The target was an SRPBCC family protein from Gulosibacter.

Target sequence: MAYTPSLDISVRFTAPVERVWDAIVDRNEFATWWPDGGHIEARKGGELKLTTPRPKKKRDRMLTGKVVSVEPYAKIVIEVNAQPRDRDTRLTLLFSQLKHKSRLRLIEEGSDSPASGVILQEAREGWREVLAELDKHLAEK

Starting minibinder: SKLRDAAKELLRLFDSGEYEEFDKLLWKAKKDKGYSKKDADIVEDIYDAIVYDGDVDLFKKLLKKVIKDY

Predicted starting complex, target first:
């Protein structure tokens, strides 16, 4: 059986789905809430560049990537590489409108390589932290 | 010792390509509260080498040193 570790987390927001989408893909808005800045160019072939802080570690994590598909207000798929460890993952963001809230689902899939599952275990914690910052940002209308 | 046994098994799993079991053992070792401070620091060095730095050569060197010295 193939070993393909993954993470799959969801957050609900009171903001409508269009606001959640814009907070992520509008470069200027994204920079106001992401801890160390960065951007996602939400078009096929677009660039992703993100820094994720690692307090008390030698270096911050840096994610670079290429957007492989975009469905406006619904889906972004990105092939990402995390430094310094130089490991590839696939990141999928799914956006949906619920009755009174919106939902962002974040899926990251690793490869069959050593430490891949451990890397995603730690990535889950990091993603939850930044999604909490997004929630705070969206609540500040 | 517990550290030596963990290092032996980590190296075996890594070399055999049994990455699911490797990942489980690595995470278990990282979270294990039963190691002395000295031994926990060694586990942290091993963890950082493979997880954060992707430095296979250093990772294996650290494991082999534990196996030899413990």
């Amino acid at each position: 059986m193939a070993y393909t570790p993954s993470l799959d987390i969801s957050v609900r927001f009171t903001a409508p789905v269009e606001r959640v989408w814009d907070a992520i893909v509008d470069r200027n808005e994204f920079a106001t809430w992401w801890p160390d800045g960065g951007h996602i160019e939400a078009r096929k072939g677009g660039e992703l560049k993100l820094t994720t802080p690692r307090p008390k570690k030698k270096r911050d994590r840096m994610l670079t990537g290429k957007v492989v598909s975009v469905e406006p207000y619904a889906k972004i798929v990105i092939e990402v590489n995390a430094q310094p460890r130089d490991r590839d993952t696939r990141l999928t963001l799914l956006f949906s409108q619920l009755k009174h809230k919106s939902r962002l689902r974040l899926i990251e899939e690793g490869s069959d390589s050593p430490a891949s599952g451990v890397i995603l275990q730690e990535a889950r914690e990091g993603w939850r932290e930044v999604l909490a910052e997004l929630d705070k940002h969206l609540a500040e209308k | 010792s517990k550290l030596r046994d963990a290092a032996k098994e980590l190296l075996r799993l890594f070399d055999s390509g049994e990455y699911e079991e490797f990942d489980k053992l690595l995470w278990k070792a990282k979270k294990d509260k039963g190691y002395s401070k000295k031994d926990a620091d060694i586990v942290e060095d091993i963890y950082d080498a493979i997880v954060y730095d992707g430095d296979v050569d250093l990772f294996k060197k650290l494991l082999k040193k534990v196996i030899k010295d413990y």

Nothing was tested at the bench, so every structure and every effect on binding below is a model's prediction.

The first mutant was D23→E, in the binder's second helix. D23 hydrogen-bonded to the target's Y3 and to the backbone of A115 and G117, and lay against Y3, A115 and V118. Scoring the mutation suggested much poorer binding, and the model could not place the mutant with any confidence. Glutamate keeps the charge but is one carbon longer, which probably carried its carboxylate past the backbone groups that aspartate reached.

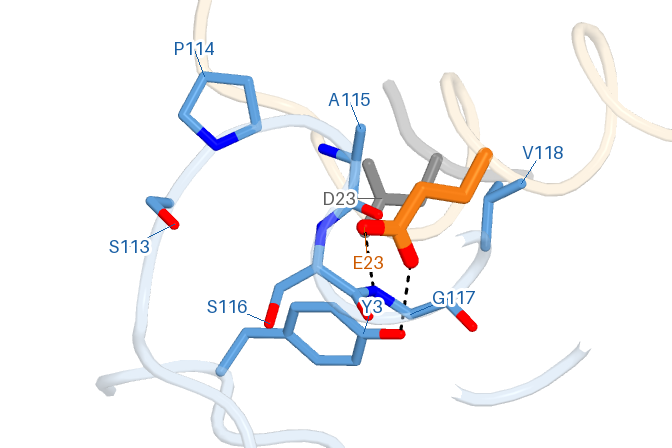
D23→E beside the target's Y3 and S113 to V118, with the old side chain in gray, the new one in orange and the target's residues in blue. These views use one predicted model apiece and draw its polar contacts as dashes; some don't hold up in repeat predictions, and the text doesn't count them.

Y52→Q changed the binder's third helix. The tyrosine rested on the target's R54, K57, R61 and E122, hydrogen-bonded to E122, and made a backbone hydrogen bond with R85. Predicted affinity was essentially unchanged, and the starting design remained the template. Glutamine formed hydrogen bonds with R54, R61 and E122, which may have made up for the lost ring among such charged neighbors.

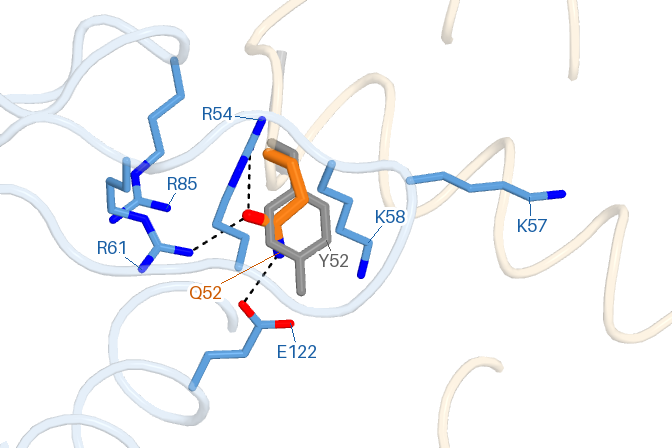
Y52→Q with the target's R54, K57, K58, R61, R85 and E122.

F22→L replaced a ring on the second helix that sat against the target's P114. Introduced into the binder, it compromised the predicted affinity. Leucine still touched P114, and the binder's I50 picked up the target's A115, but the binder's L26 lost V118 and its W27 lost E122. The smaller side chain may have changed how the whole helix was seated.

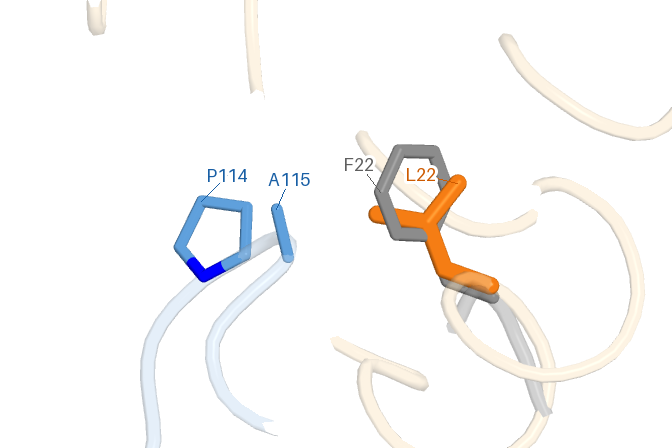
F22→L next to the target's P114 and A115.

D23→Q put an amide in place of the carboxylate that held the target's Y3 and the backbone of A115 and G117. With it, the computed affinity fell sharply. No reliable binding arrangement emerged. Glutamine has glutamate's extra length and no charge, so it probably suited this spot no better.

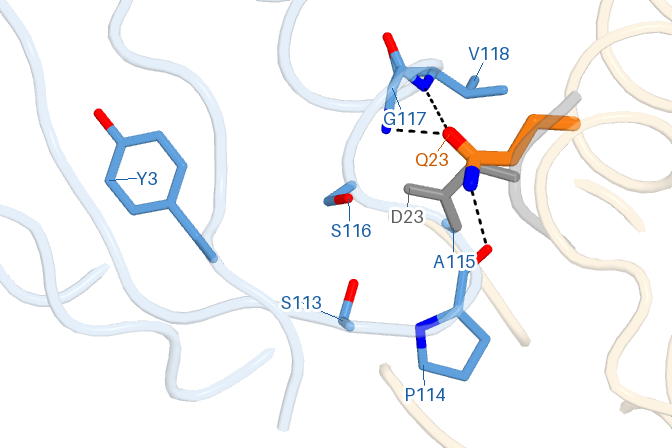
D23→Q with the target's Y3, A115, G117 and V118.

Y19→Q removed a second-helix tyrosine that lay across the target's Y3 and the loop residues D112, S113 and P114. According to the prediction, this mutant bound far worse than the template. Glutamine kept Y3 and hydrogen-bonded to the S113 backbone, but both it and the binder's F22 lost P114. Farther away, the binder's K31 and D48 gained salt bridges to the target's E125 and K58, while its E44 lost the one to K57. Uncovering the proline was a plausible cause of the drop.

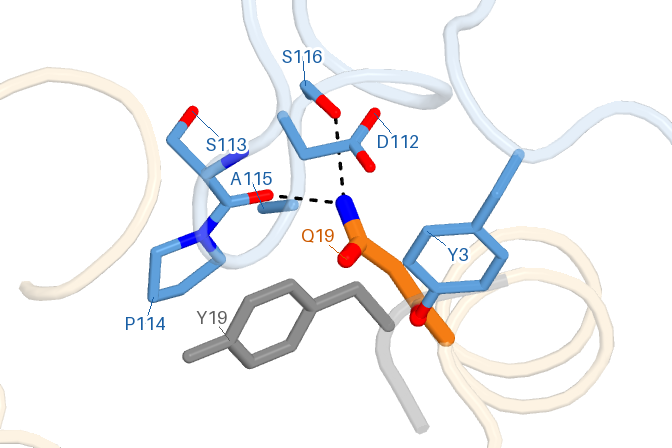
Y19→Q with the target's Y3 and D112 to S116.

D23→S shortened the side chain wedged among the target's Y3, A115, G117 and V118. The mutant was likely to bind much less avidly than the template, and its position on the target was uncertain. A single neutral hydroxyl presumably could not span the partners that the carboxylate had joined, so being short and polar was not enough.

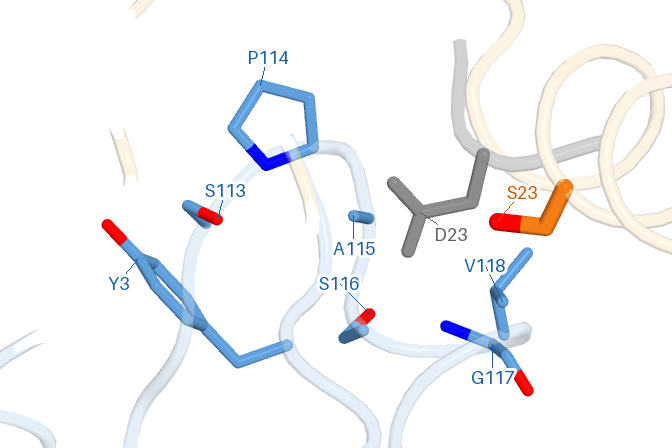
D23→S with the target's Y3, A115, G117 and V118.

F14→I altered the binder's first helix, where the phenylalanine touched the target's P114. Scoring suggested better binding, and this mutant became the template. Isoleucine still met P114, the binder's I50 gained contact with the target's A115, and the salt bridge from the binder's E44 to K57 disappeared. A more compact side chain may have let the helices settle around the loop. The contacts did not fully explain the gain, since F22→L had produced the same I50 contact.

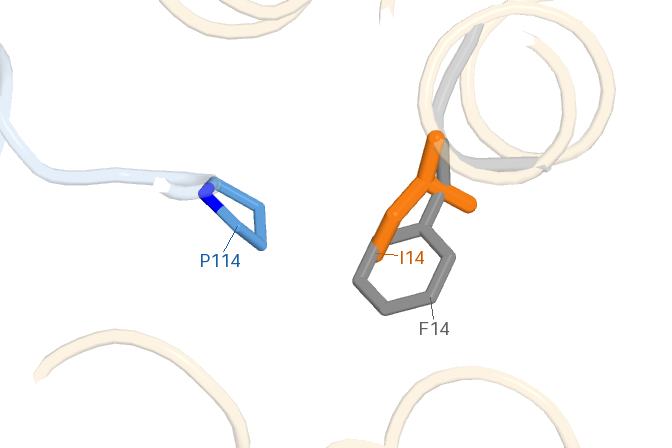
F14→I beside the target's P114.

On the new template, W27→T took away a large second-helix side chain that covered V118 and Q121 on a target helix. Predicted affinity was reduced, and the mutation was dropped. Threonine only grazed V118, probably leaving that surface exposed. A salt bridge gained between the binder's D53 and the target's R59 did not appear to compensate.

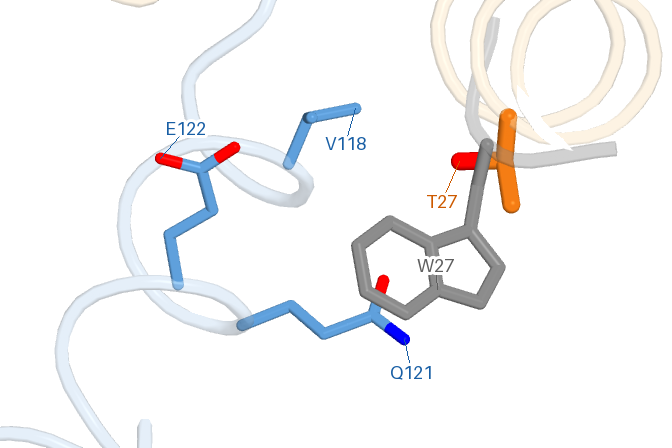
W27→T facing the target's V118, Q121 and E122.

D23→Q was then tried with I14 in place. The aspartate still bonded to the target's Y3 and the backbone of A115 and G117. Introduced here, glutamine severely compromised the modelled affinity, and again no trustworthy complex was found. The change in the first helix had apparently not eased the need for a short carboxylate.

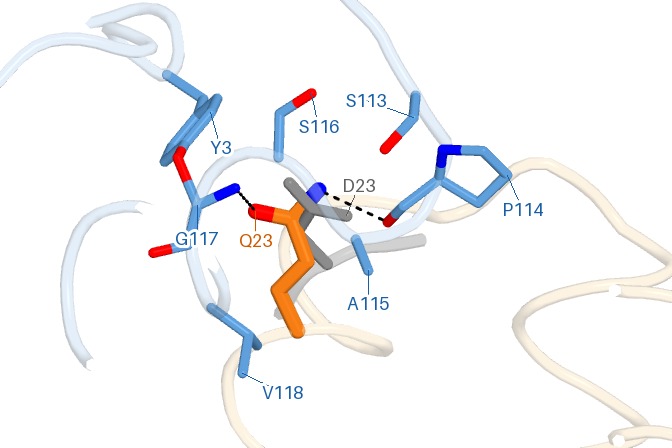
D23→Q in the I14 template, with the target's Y3 and S113 to V118.

Y19→Q was also repeated on this template, where the tyrosine still covered the target's Y3, D112, S113 and P114. The predicted affinity fell steeply. Glutamine touched Y3, D112 and S113 and hydrogen-bonded to the S113 backbone, and the binder's D23 now also pressed on G117. As before, however, residue 19 had let go of P114, which again pointed to the proline contact.

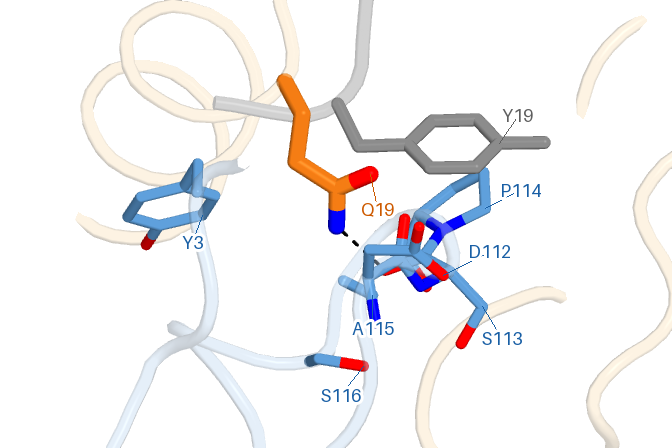
Y19→Q in the I14 template, with the target's Y3, D112, S113 and P114.

Y52→F removed the hydroxyl from a tyrosine that, in this template, leaned only on the target's K58. According to the prediction, the mutant bound about as well as the template, and it was not kept. Phenylalanine lay against R54 and R61 and made the backbone hydrogen bond with R85, while the binder's E44 regained its salt bridge to K57. Together with Y52→Q, this suggested that neither the hydroxyl nor the ring was essential.

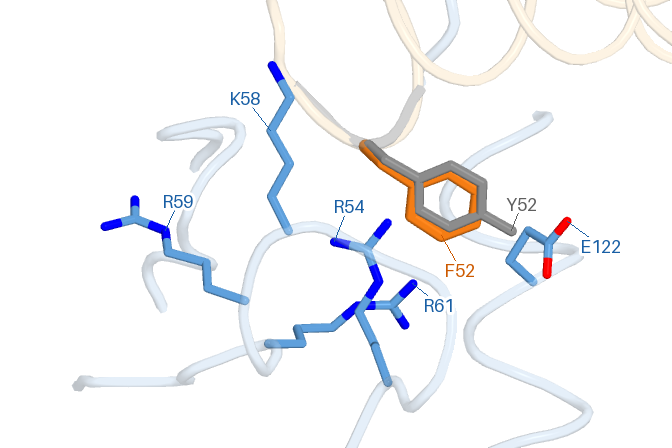
Y52→F among the target's R54, K58, R59, R61 and E122.

D48→E lengthened a third-helix acid that touched the target's K58 and formed a salt bridge with it. The mutant was likely to bind about as avidly as the template, which stayed as it was. Glutamate paired with R54 instead and rested against K57. With several flexible, positively charged side chains nearby, an acid of either length could probably find a partner.

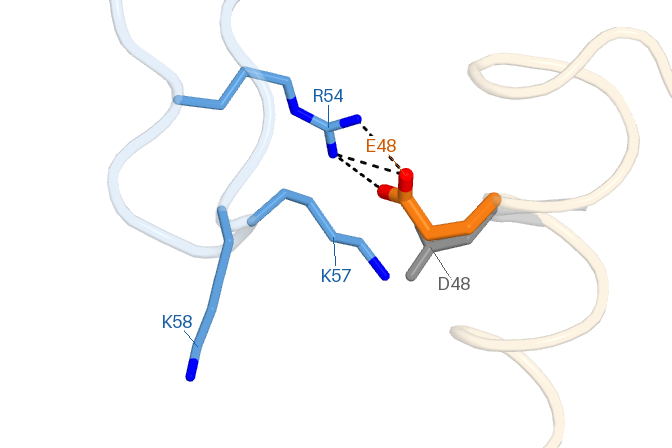
D48→E with the target's R54, K57 and K58.

Y19→N put a small amide where the ring had spanned the target's Y3, D112, S113 and P114. Scoring suggested better binding, and the mutant became the template, now carrying I14 and N19. Asparagine kept contact with Y3, S113 and P114 and hydrogen-bonded to both the backbone and the side chain of D112. One carbon shorter than glutamine, it seemed the right length to bond to the loop while staying against the proline.

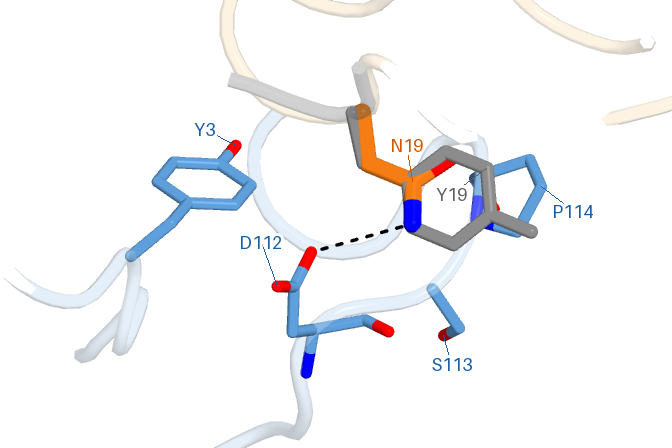
Y19→N with the target's Y3, D112, S113 and P114.

F22→L was revisited on this template, in which the phenylalanine touched both P114 and A115 of the target. Predicted affinity was greatly reduced. Leucine lost P114 and merely brushed A115, and the binder's N19 lost Y3. The binder's D23 and Y52 gained contacts with the target's G117 and E122, but leucine appeared too small to fill the ring's place against the loop.

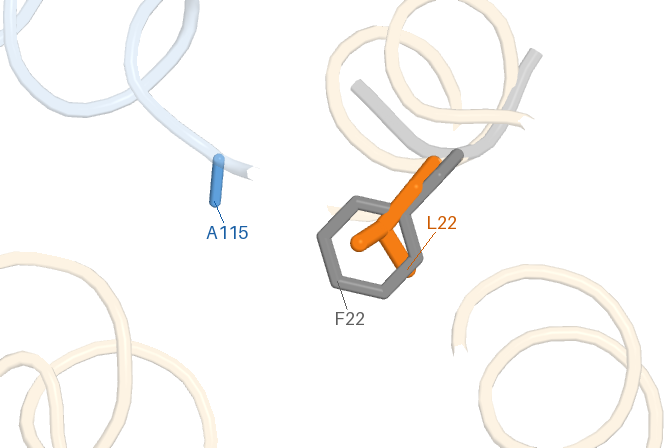
F22→L near the target's A115, with the old binder laid onto the new pose.

N19→K offered a positive charge to the target's D112, in place of an asparagine that hydrogen-bonded to it and touched Y3, S113 and P114. Introduced into the binder, lysine badly compromised the computed affinity. It did form a salt bridge with D112, and it kept the backbone hydrogen bond and the Y3 contact, but it lost S113 and P114. As with glutamine, a long, flexible side chain seemed to buy a polar bond at the cost of a close fit.

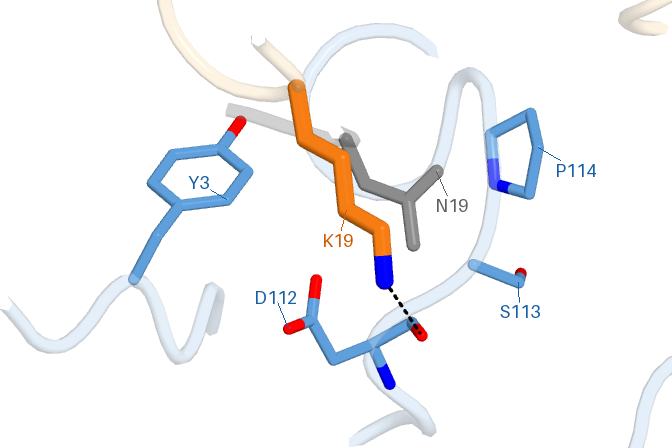
N19→K with the target's Y3, D112, S113 and P114.

D23→L swapped the aspartate bonded to the target's Y3 and the backbone of A115 and G117 for a nonpolar residue of similar shape. The predicted affinity fell heavily, and the model found no convincing way to dock the mutant. Leucine's side chain cannot hydrogen-bond, so it would probably have left those polar groups without a partner.

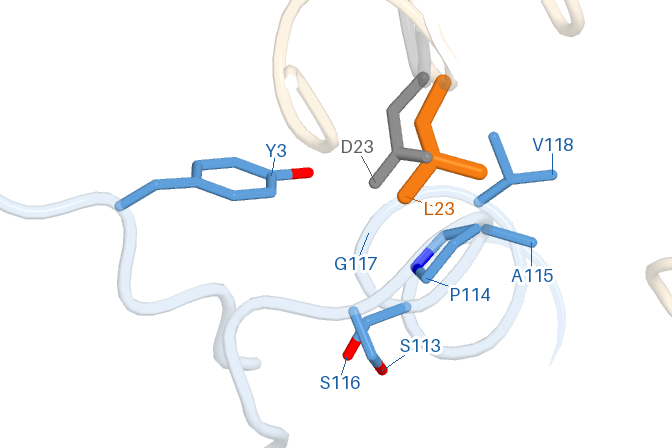
D23→L with the target's Y3 and S113 to V118, the mutant laid onto the earlier design's pose.

The best design overall carried F14→I and Y19→N. It was predicted to bind better than the starting design, with a confidently modelled interface.

Final sequence: SKLRDAAKELLRLIDSGENEEFDKLLWKAKKDKGYSKKDADIVEDIYDAIVYDGDVDLFKKLLKKVIKDY

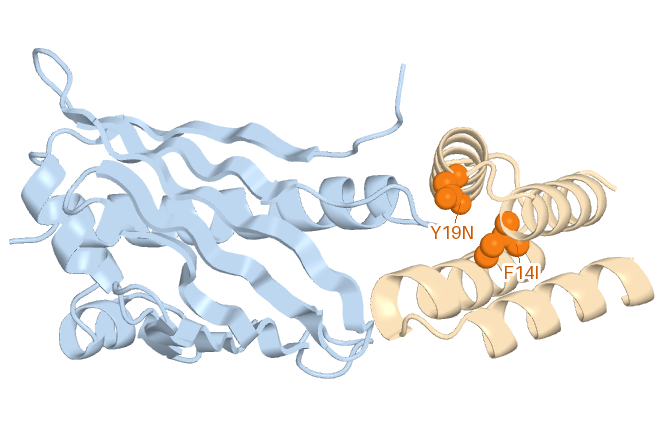
The final complex, with the target in pale blue, the binder in pale orange, and I14 and N19 as orange spheres.

For this target, the predictions favored a close fit to Y3, the loop from D112 to A115, and the helix that follows. Binder position 23 needed aspartate, probably because a short carboxylate can reach both Y3 and the backbone at the start of that helix. Longer, smaller and nonpolar replacements all fared far worse. Position 19 did best with asparagine, which bonded to the target's D112 while still touching P114, and glutamine and lysine were the residues to avoid there.

Around the target's P114, the predictions preferred a compact isoleucine at binder position 14 but the full phenylalanine ring at 22. They also favored keeping tryptophan at 27 over the target's V118 and Q121. The binder's L26, Y47 and V51 helped cover V118, though they were never mutated. Binder positions 48 and 52, facing the target's lysines and arginines, tolerated the swaps tried without any clear predicted gain, and an added salt bridge never made up for lost packing.